# Designing a minibinder against a BMC domain-containing protein

The target is a BMC domain-containing protein from Bacillota: MKQATQQRMTRQQVLDSIFKQVHGQRTRVVQLSVPGREITLAHVIGKPDPSVYTNLCLEIGFHADFDQEGRAIGILQLSPAESAVIAADVAVKAGEVDVGFMDRFSGALIITGSRAEVDAAMEENLRFFRDDLHFRVCTLSQQ

The starting binder, our first template: GHYLSLDEFYERFLERVKKILEEIEDLDLEQLIKLVSVLIDQAESFAEYLEDEGFSDEEVEKKFEILFEIAKIQINSVLKNQ

Co-folded model of the target and the binder:
């Protein structure tokens, strides 16, 4: 077996094992490592296509009279999941943004607003969680 | 019923994520396991939420498509931050 093929099979075996463990067992699958205190995603979509708004169910941002297409979208993913509640509060205090989606069970937060307001809210969340709550935070990414 | 459709969309989400992760060679094993664990935990929590709320099959499908879009962004973000 070639070296590259053997290494790929090892990674494949790990993935197969993890996904086999969760397959067909939605109700409480145990003993994957619980993520620590961190922000695992911080992403801004500056000028989203209207389909992105529709697919993310962000109707308030899409149908606003003064900012239809091109309202920015900020996405945060946090652990532990209930941190999304704190992140939502931080976001709306840091910028004039709307909470389009917040799910304290998955730890997801989606905000909308002008690019500048979304940037402000996202940056303050990264600062707050990193500096004040001592979370590990990822780099803000954009598209 | 609704329960069967939810399981189907959840499993489809897992398959689509697994296929993306199988092609990633730029993460070491520890980073890969952590990323997989996060994505699966999110999907399980989301599925329990959708089940408790009693959304229609069409609504459940759309919501899993949202989660998959977020997962793709999350995977790409992890790869960019290496």
């Amino acid at each position: 077996m070639k070296q590259a093929t053997q290494q790929r099979m090892t990674r494949q075996q790990v993935l197969d094992s993890i996904f086999k463990q969760v397959h067909g067992q939605r109700t409480r699958v145990v003993q994957l490592s619980v993520p620590g205190r961190e922000i695992t995603l911080a992403h801004v979509i500056g000028k989203p296509d209207p389909s992105v708004y529709t697919n993310l169910c962000l109707e308030i941002g899409f149908h606003a009279d003064f900012d239809q297409e091109g309202r920015a979208i900020g996405i945060l993913q946090l652990s532990p999941a209930e941190s999304a509640v704190i992140a939502a509060d931080v976001a709306v205090k840091a910028g004039e943004v709307d909470v389009g989606f917040m799910d304290r069970f998955s730890g997801a937060l989606i905000i909308t607003g002008s690019r500048a307001e979304v940037d402000a809210a996202m940056e303050e969340n990264l600062r707050f969680f990193r500096d004040d709550l001592h979370f590990r935070v990822c780099t803000l990414s954009q598209q | 019923g609704h329960y069967l459709s939810l399981d189907e969309f959840y499993e489809r989400f897992l398959e689509r994520v697994k296929k993306i992760l199988e092609e990633i060679e730029d993460l070491d094993l520890e980073q890969l396991i952590k990323l997989v664990s996060v994505l699966i935990d999110q999907a399980e929590s989301f599925a329990e939420y959708l089940e408790d709320e009693g959304f229609s099959d069409e609504e459940v499908e759309k919501k899993f498509e949202i989660l998959f879009e977020i997962a793709k962004i999350q995977i790409n973000s992890v790869l960019k931050n290496q």

Every structure and outcome here is a computed prediction, and none comes from a binding assay.

## Around the target's I18 and F19

We begin with the binder replacements E11->Q, I24->D, D28->E and V36->Y, which together are predicted to destabilize the complex. In the template, V36 on helix 2 rests against the target's I18 and F19, where a tyrosine may be too bulky. But the new design cannot be placed reliably, and the other replacements could matter too. We keep the template.

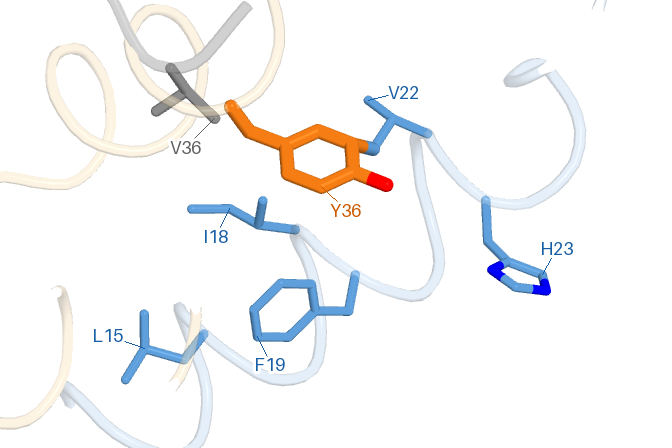
V36->Y near the target's I18 and F19, with the old side chain gray, the new one orange and target residues blue. Only one of the repeated predictions is pictured each time, with dashes for its possible hydrogen bonds; the text goes by what most predictions agree on, which may be fewer bonds.

Next come L14->M, L27->Y, I40->F and I73->V, and the predicted effect is destabilizing. The template's L14 and I40 both meet the target's F19, with I40 also reaching its V22 and L32. An aromatic ring at 40 might crowd that hydrophobic patch, though without a trustworthy pose this is a guess.

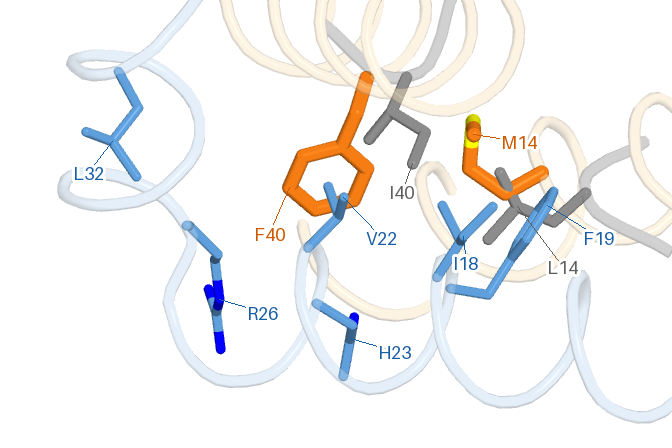
I40->F and L14->M beside the target's I18, F19 and V22.

Now take I24->T, V36->A, S37->R and V38->R. This combination is predicted to stabilize the complex. Binder V38 lay against the target's P35, whereas R38 lies along the target's T40 and forms a salt bridge with its E38, which binder K34 gives up. R37 reaches the target's I18 and L32, which serine hardly approached.

A36 still meets the target's I18 and F19, and T24 keeps the hydrogen bond to its R11, made through the backbone. Binder S45 loses its hydrogen bond to the target's F105 backbone. The arginines' reach plausibly helps, but we cannot divide the credit. All four replacements enter the template.

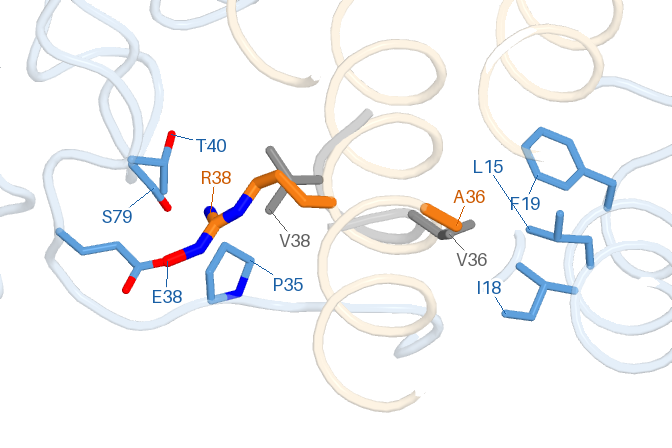
V38->R and V36->A, with the target's I18, F19, P35, E38 and T40.

Our next design carries D7->N, E44->Q, E51->D and E65->D, and predicted stability is about unchanged. Binder N7 trades a salt bridge with the target's R26 for a hydrogen bond, while D51 preserves its own bridge to that arginine. Q44 adds a hydrogen bond to the target's Q25 backbone, and D65 loses a marginal contact with its N55. These polar exchanges may simply balance out, and the template stays.

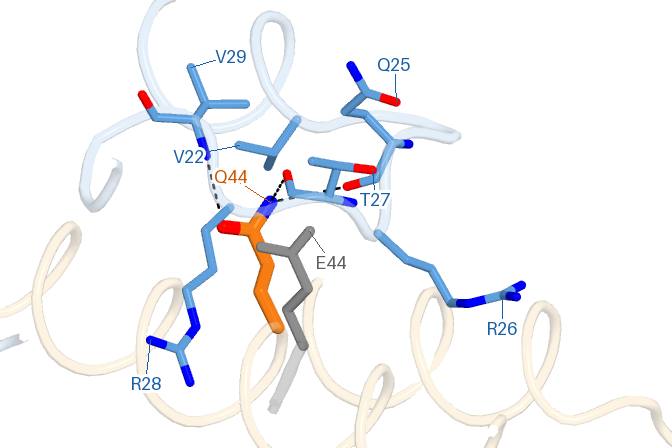
E44->Q beside the target's Q25, R26 and R28.

With E25->P, I40->V, Y49->F and I73->L, the complex is predicted to be about as stable as the template's. Binder P25 gives up a salt bridge to the target's R8, and F49 drifts off its F105. V40 loses the target's I18 but holds F19 and V22, while L73 retains the target's L41 and H43. Similar aliphatic side chains seem tolerable at 40 and 73, but nothing is carried forward.

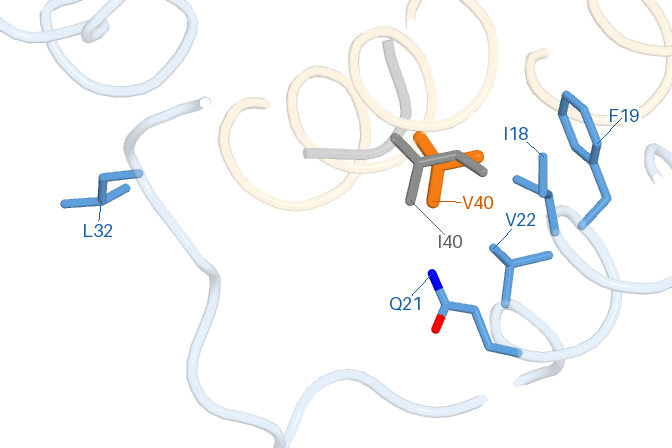
I40->V among the target's I18, F19 and V22.

## Helix 3 and the flanks of the interface

Here is a single replacement, E69->Y. It is predicted to destabilize the complex. The template's glutamate, on helix 3, lies against the target's N55 and L56. Tyrosine removes the charge and adds a rigid ring, so this spot may prefer a flexible, charged side chain. No dependable pose emerges to check that idea.

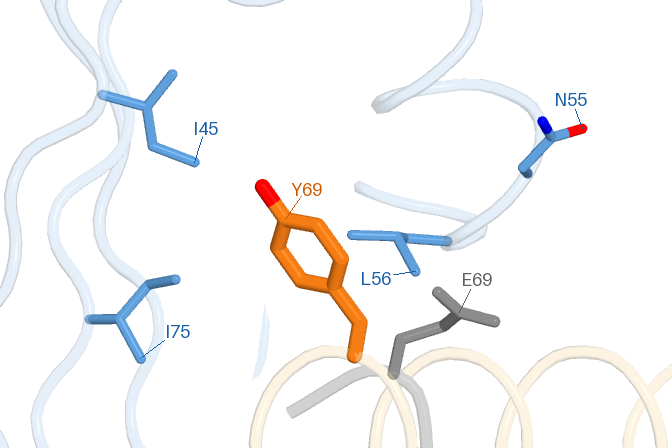
E69->Y next to the target's N55 and L56.

What about E11->Y, L29->A, K34->L and A36->L? They are predicted to destabilize the complex severely. In the template, E11 hydrogen-bonds to the target's G24 backbone, L29 covers its R11 and V14, and K34 has no lasting partner. Alanine at 29 would remove hydrophobic surface, while leucine at 36 would add bulk against the target's I18 and F19. Either could hurt, but the binder's placement is too uncertain to tell.

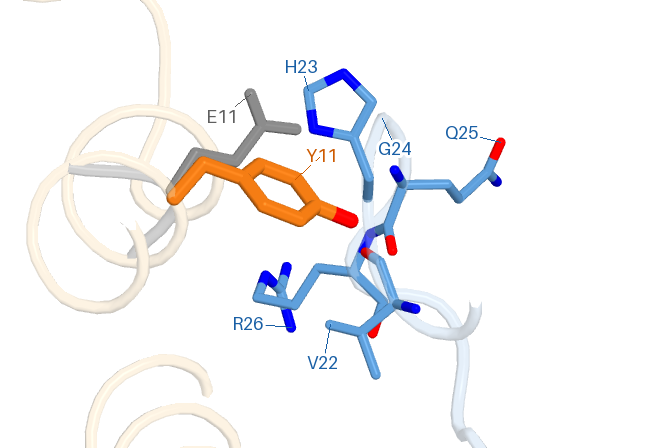
E11->Y laid onto the template's pose, near the target's H23, G24 and Q25.

The set L32->F, R38->I, Y49->F and E69->V brings a large predicted destabilization. Isoleucine cannot make binder R38's salt bridge to the target's E38, phenylalanine may fit poorly where binder L32 meets the target's R11 and L15, and valine shortens the reach toward its N55 and L56. Y49->F already appeared in a neutral design, so it is a weaker suspect. The model settles on no pose, leaving these as inferences.

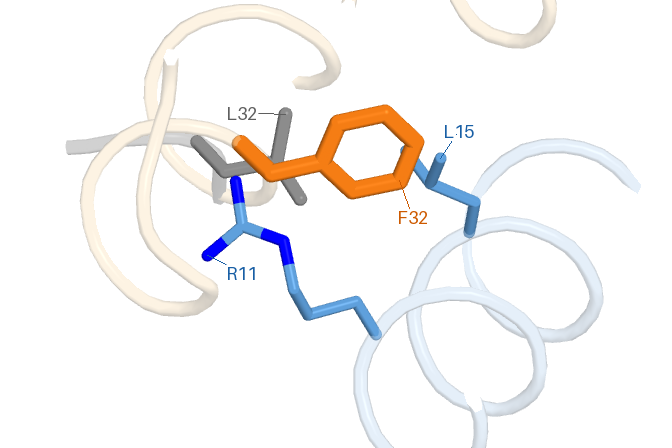
L32->F on the template's pose, beside the target's R11 and L15.

Now consider K62->N by itself, which is predicted to destabilize the complex sharply. This helix 3 lysine only grazes the target's C57, and the variant has no reliable pose. Lysine's length or charge may matter, but the contacts do not explain so large an effect.

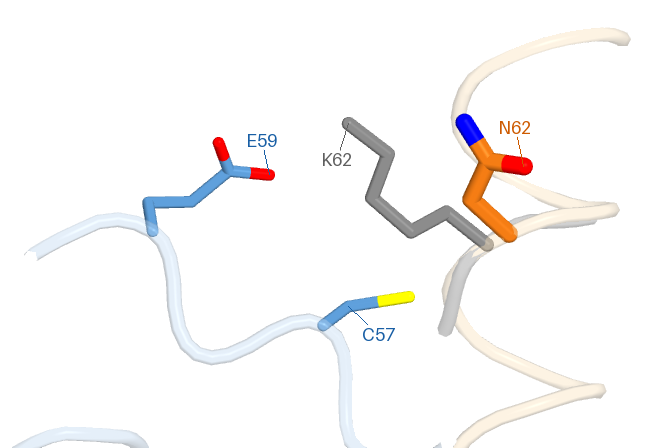
K62->N on the template's pose, near the target's C57 and E59.

## The target's F105 loop and nearby strands

We turn to S45->K, Y49->L, E51->I and I66->V. Together they are predicted to stabilize the complex substantially. Binder L49 takes over tyrosine's contact with the target's F105, and neighboring L50 now joins it. V66 keeps the target's L56, C57 and F101, while K45 merely brushes its Q31 and P35. I51 abandons the salt bridge to the target's R26, so that bridge appears dispensable.

A better hydrophobic fit around F105 is a reasonable reading, although no replacement is tested alone. This design becomes the template.

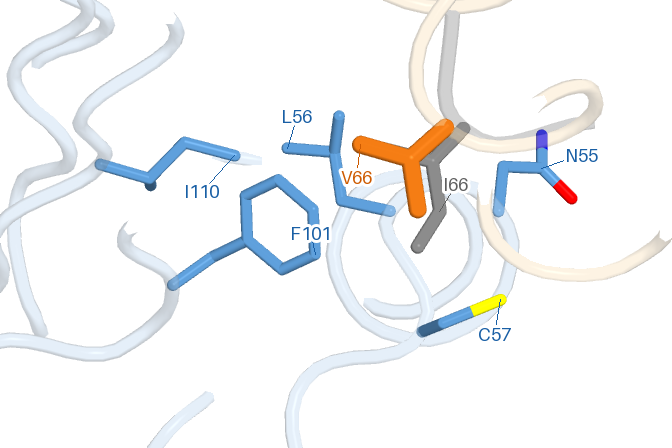
I66->V among the target's L56, C57 and F101.

On this new template, L49->R is predicted to destabilize the complex. Binder R49 still touches the target's F105, and it adds a contact with A81 and a salt bridge to E82. Why would that fall short? Probably an exposed salt bridge does not repay the cost of putting a charge beside the aromatic ring. Leucine stays.

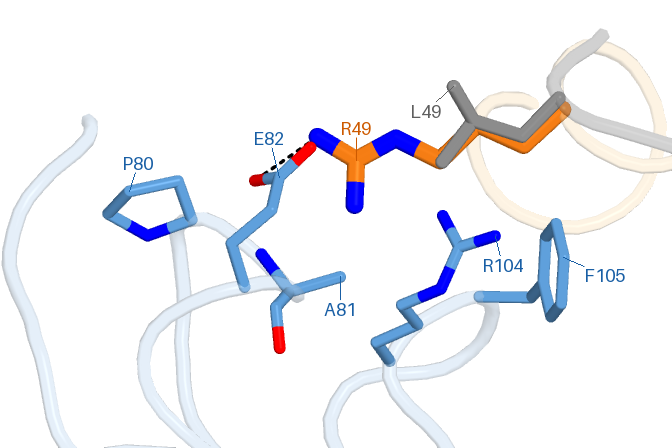
L49->R beside the target's A81, E82 and F105.

For E25->G, F46->Y, I70->L and Q74->V, the prediction is a strongly destabilized complex. The template's F46 sits against the target's F105 and S106, I70 meets its I75, and Q74 hydrogen-bonds to its T40 backbone. Valine has no side-chain group to make that bond, and tyrosine brings a hydroxyl that may be hard to accommodate. With no credible pose, we cannot single out a cause.

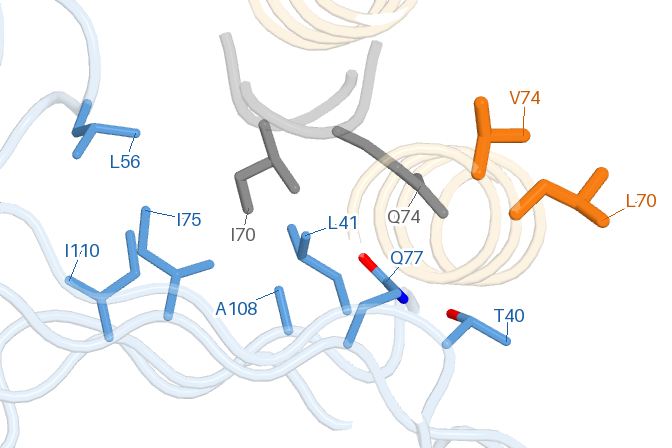
I70->L and Q74->V on the template's pose, with the target's T40, L41 and I75.

Next is Q42->R alone, and it is predicted to stabilize the complex. The binder's glutamine hydrogen-bonds to the target's T40. Arginine keeps that bond and also lies against the target's Q77, a contact that had dropped out when this template arose. Its longer side chain apparently spans both strand residues, and we carry R42 forward.

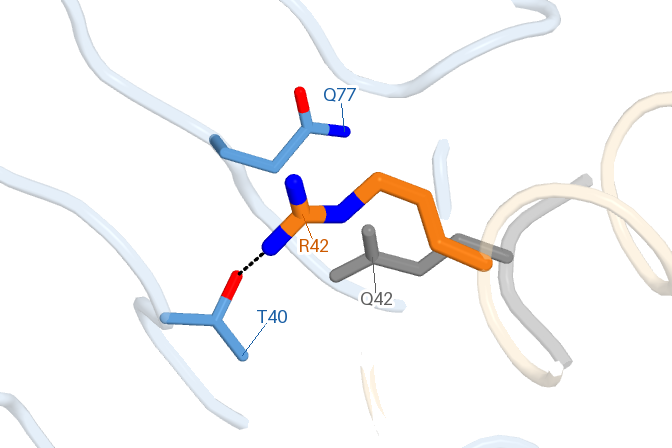
Q42->R with the target's T40 and Q77.

## Along helix 2

The replacements D28->E, A36->E, E48->R and E65->N are predicted to destabilize the complex. Binder E36 keeps alanine's contact with the target's I18, adds V14 and hydrogen-bonds to S17. Meanwhile, binder L21 loses the target's L15 and F19, and R48 lets go of its V29. Positions 28 and 65 hardly touch the target before or after. A larger, charged residue at 36 may disturb the hydrophobic seam, though the other replacements could contribute.

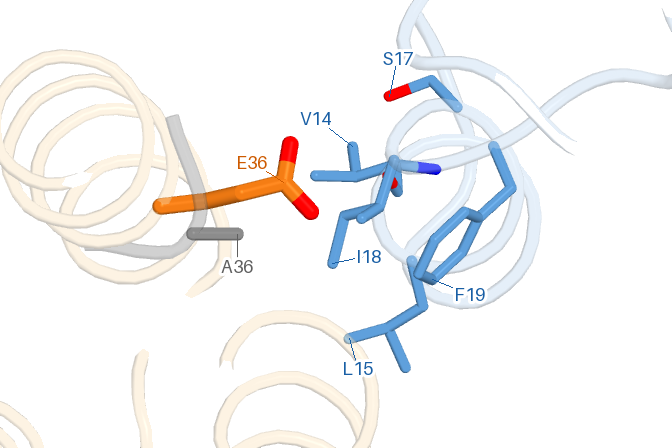
A36->E beside the target's V14, S17 and I18.

Then we have I40->F, R42->E, E44->D and I73->L, a set predicted to destabilize the complex greatly. Phenylalanine again confronts the target's F19 and V22, glutamate reverses the charge facing its T40 and Q77, and aspartate shortens the side chain at its V29. I73->L was tolerated in an earlier combination, so suspicion leans toward 40 and 42, but there is no convincing pose to inspect.

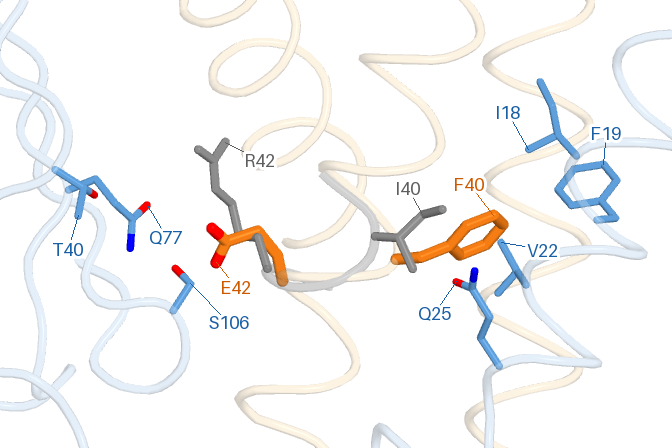
I40->F and R42->E, with the target's F19, V22, T40 and Q77.

With R38->K, F46->W, F55->A and K62->V, predicted stability falls steeply. The template's F46 and F55 both touch the target's F105, so enlarging one and stripping the ring from the other could spoil that fit. Lysine at 38 keeps the charge but changes the geometry offered to the target's E38. Binder K62 is also gone, and replacing it alone was costly before. The pose is unresolved, so the blame is too.

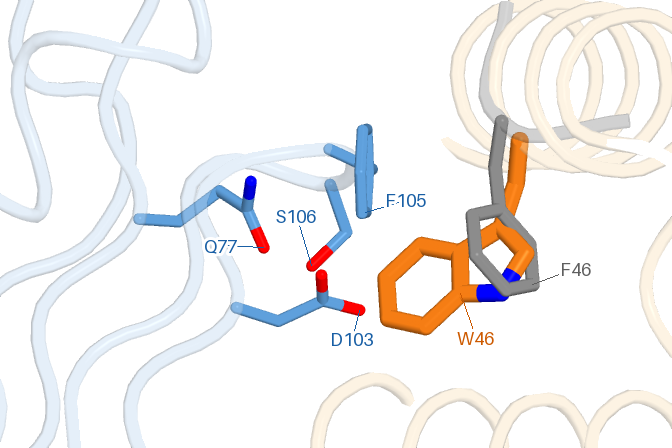
F46->W near the target's D103, F105 and S106.

## What this target wants

The best design is the template that gained R42, and its predicted complex is confidently placed and far more stable than the starting one. It carries I24->T, V36->A, S37->R, V38->R, Q42->R, S45->K, Y49->L, E51->I and I66->V.

Its sequence: GHYLSLDEFYERFLERVKKILEETEDLDLEQLIKLARRLIDRAEKFAELLIDEGFSDEEVEKKFEVLFEIAKIQINSVLKNQ

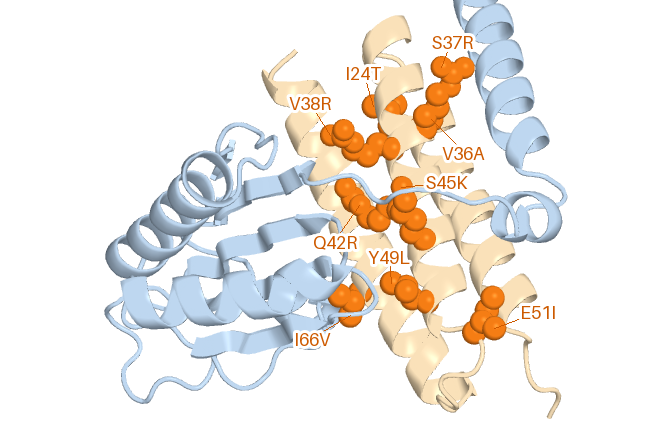
The whole final complex, with the target pale blue, the binder pale orange and side chains that differ from the start as orange spheres.

The predictions favor covering the target's V14, L15, I18, F19 and V22 with aliphatic side chains at binder positions 14, 21, 29, 32, 33 and 40, and a small one at 36. They also favor surrounding the target's F105 with binder F46, L49, L50 and F55. On helix 3, V66, I70 and I73 continue the hydrophobic surface across the target's L56, F101 and I75.

Among polar groups, they favor binder R38 facing the target's E38, and R42 spanning its T40 and Q77. The best design also retains salt bridges from binder D7, K18 and K63 to the target's R26, D16 and D103, respectively, and Q74's hydrogen bond to the target's T40 backbone.

Single replacements argue against arginine at binder position 49, asparagine at 62 and tyrosine at 69. Combined replacements warn, less firmly, against bulk or charge at 36, phenylalanine at 40 and disturbing the aromatics at 46 and 55. An added salt bridge or hydrogen bond is not enough to ensure better predicted binding, especially when it brings a charge into a hydrophobic patch.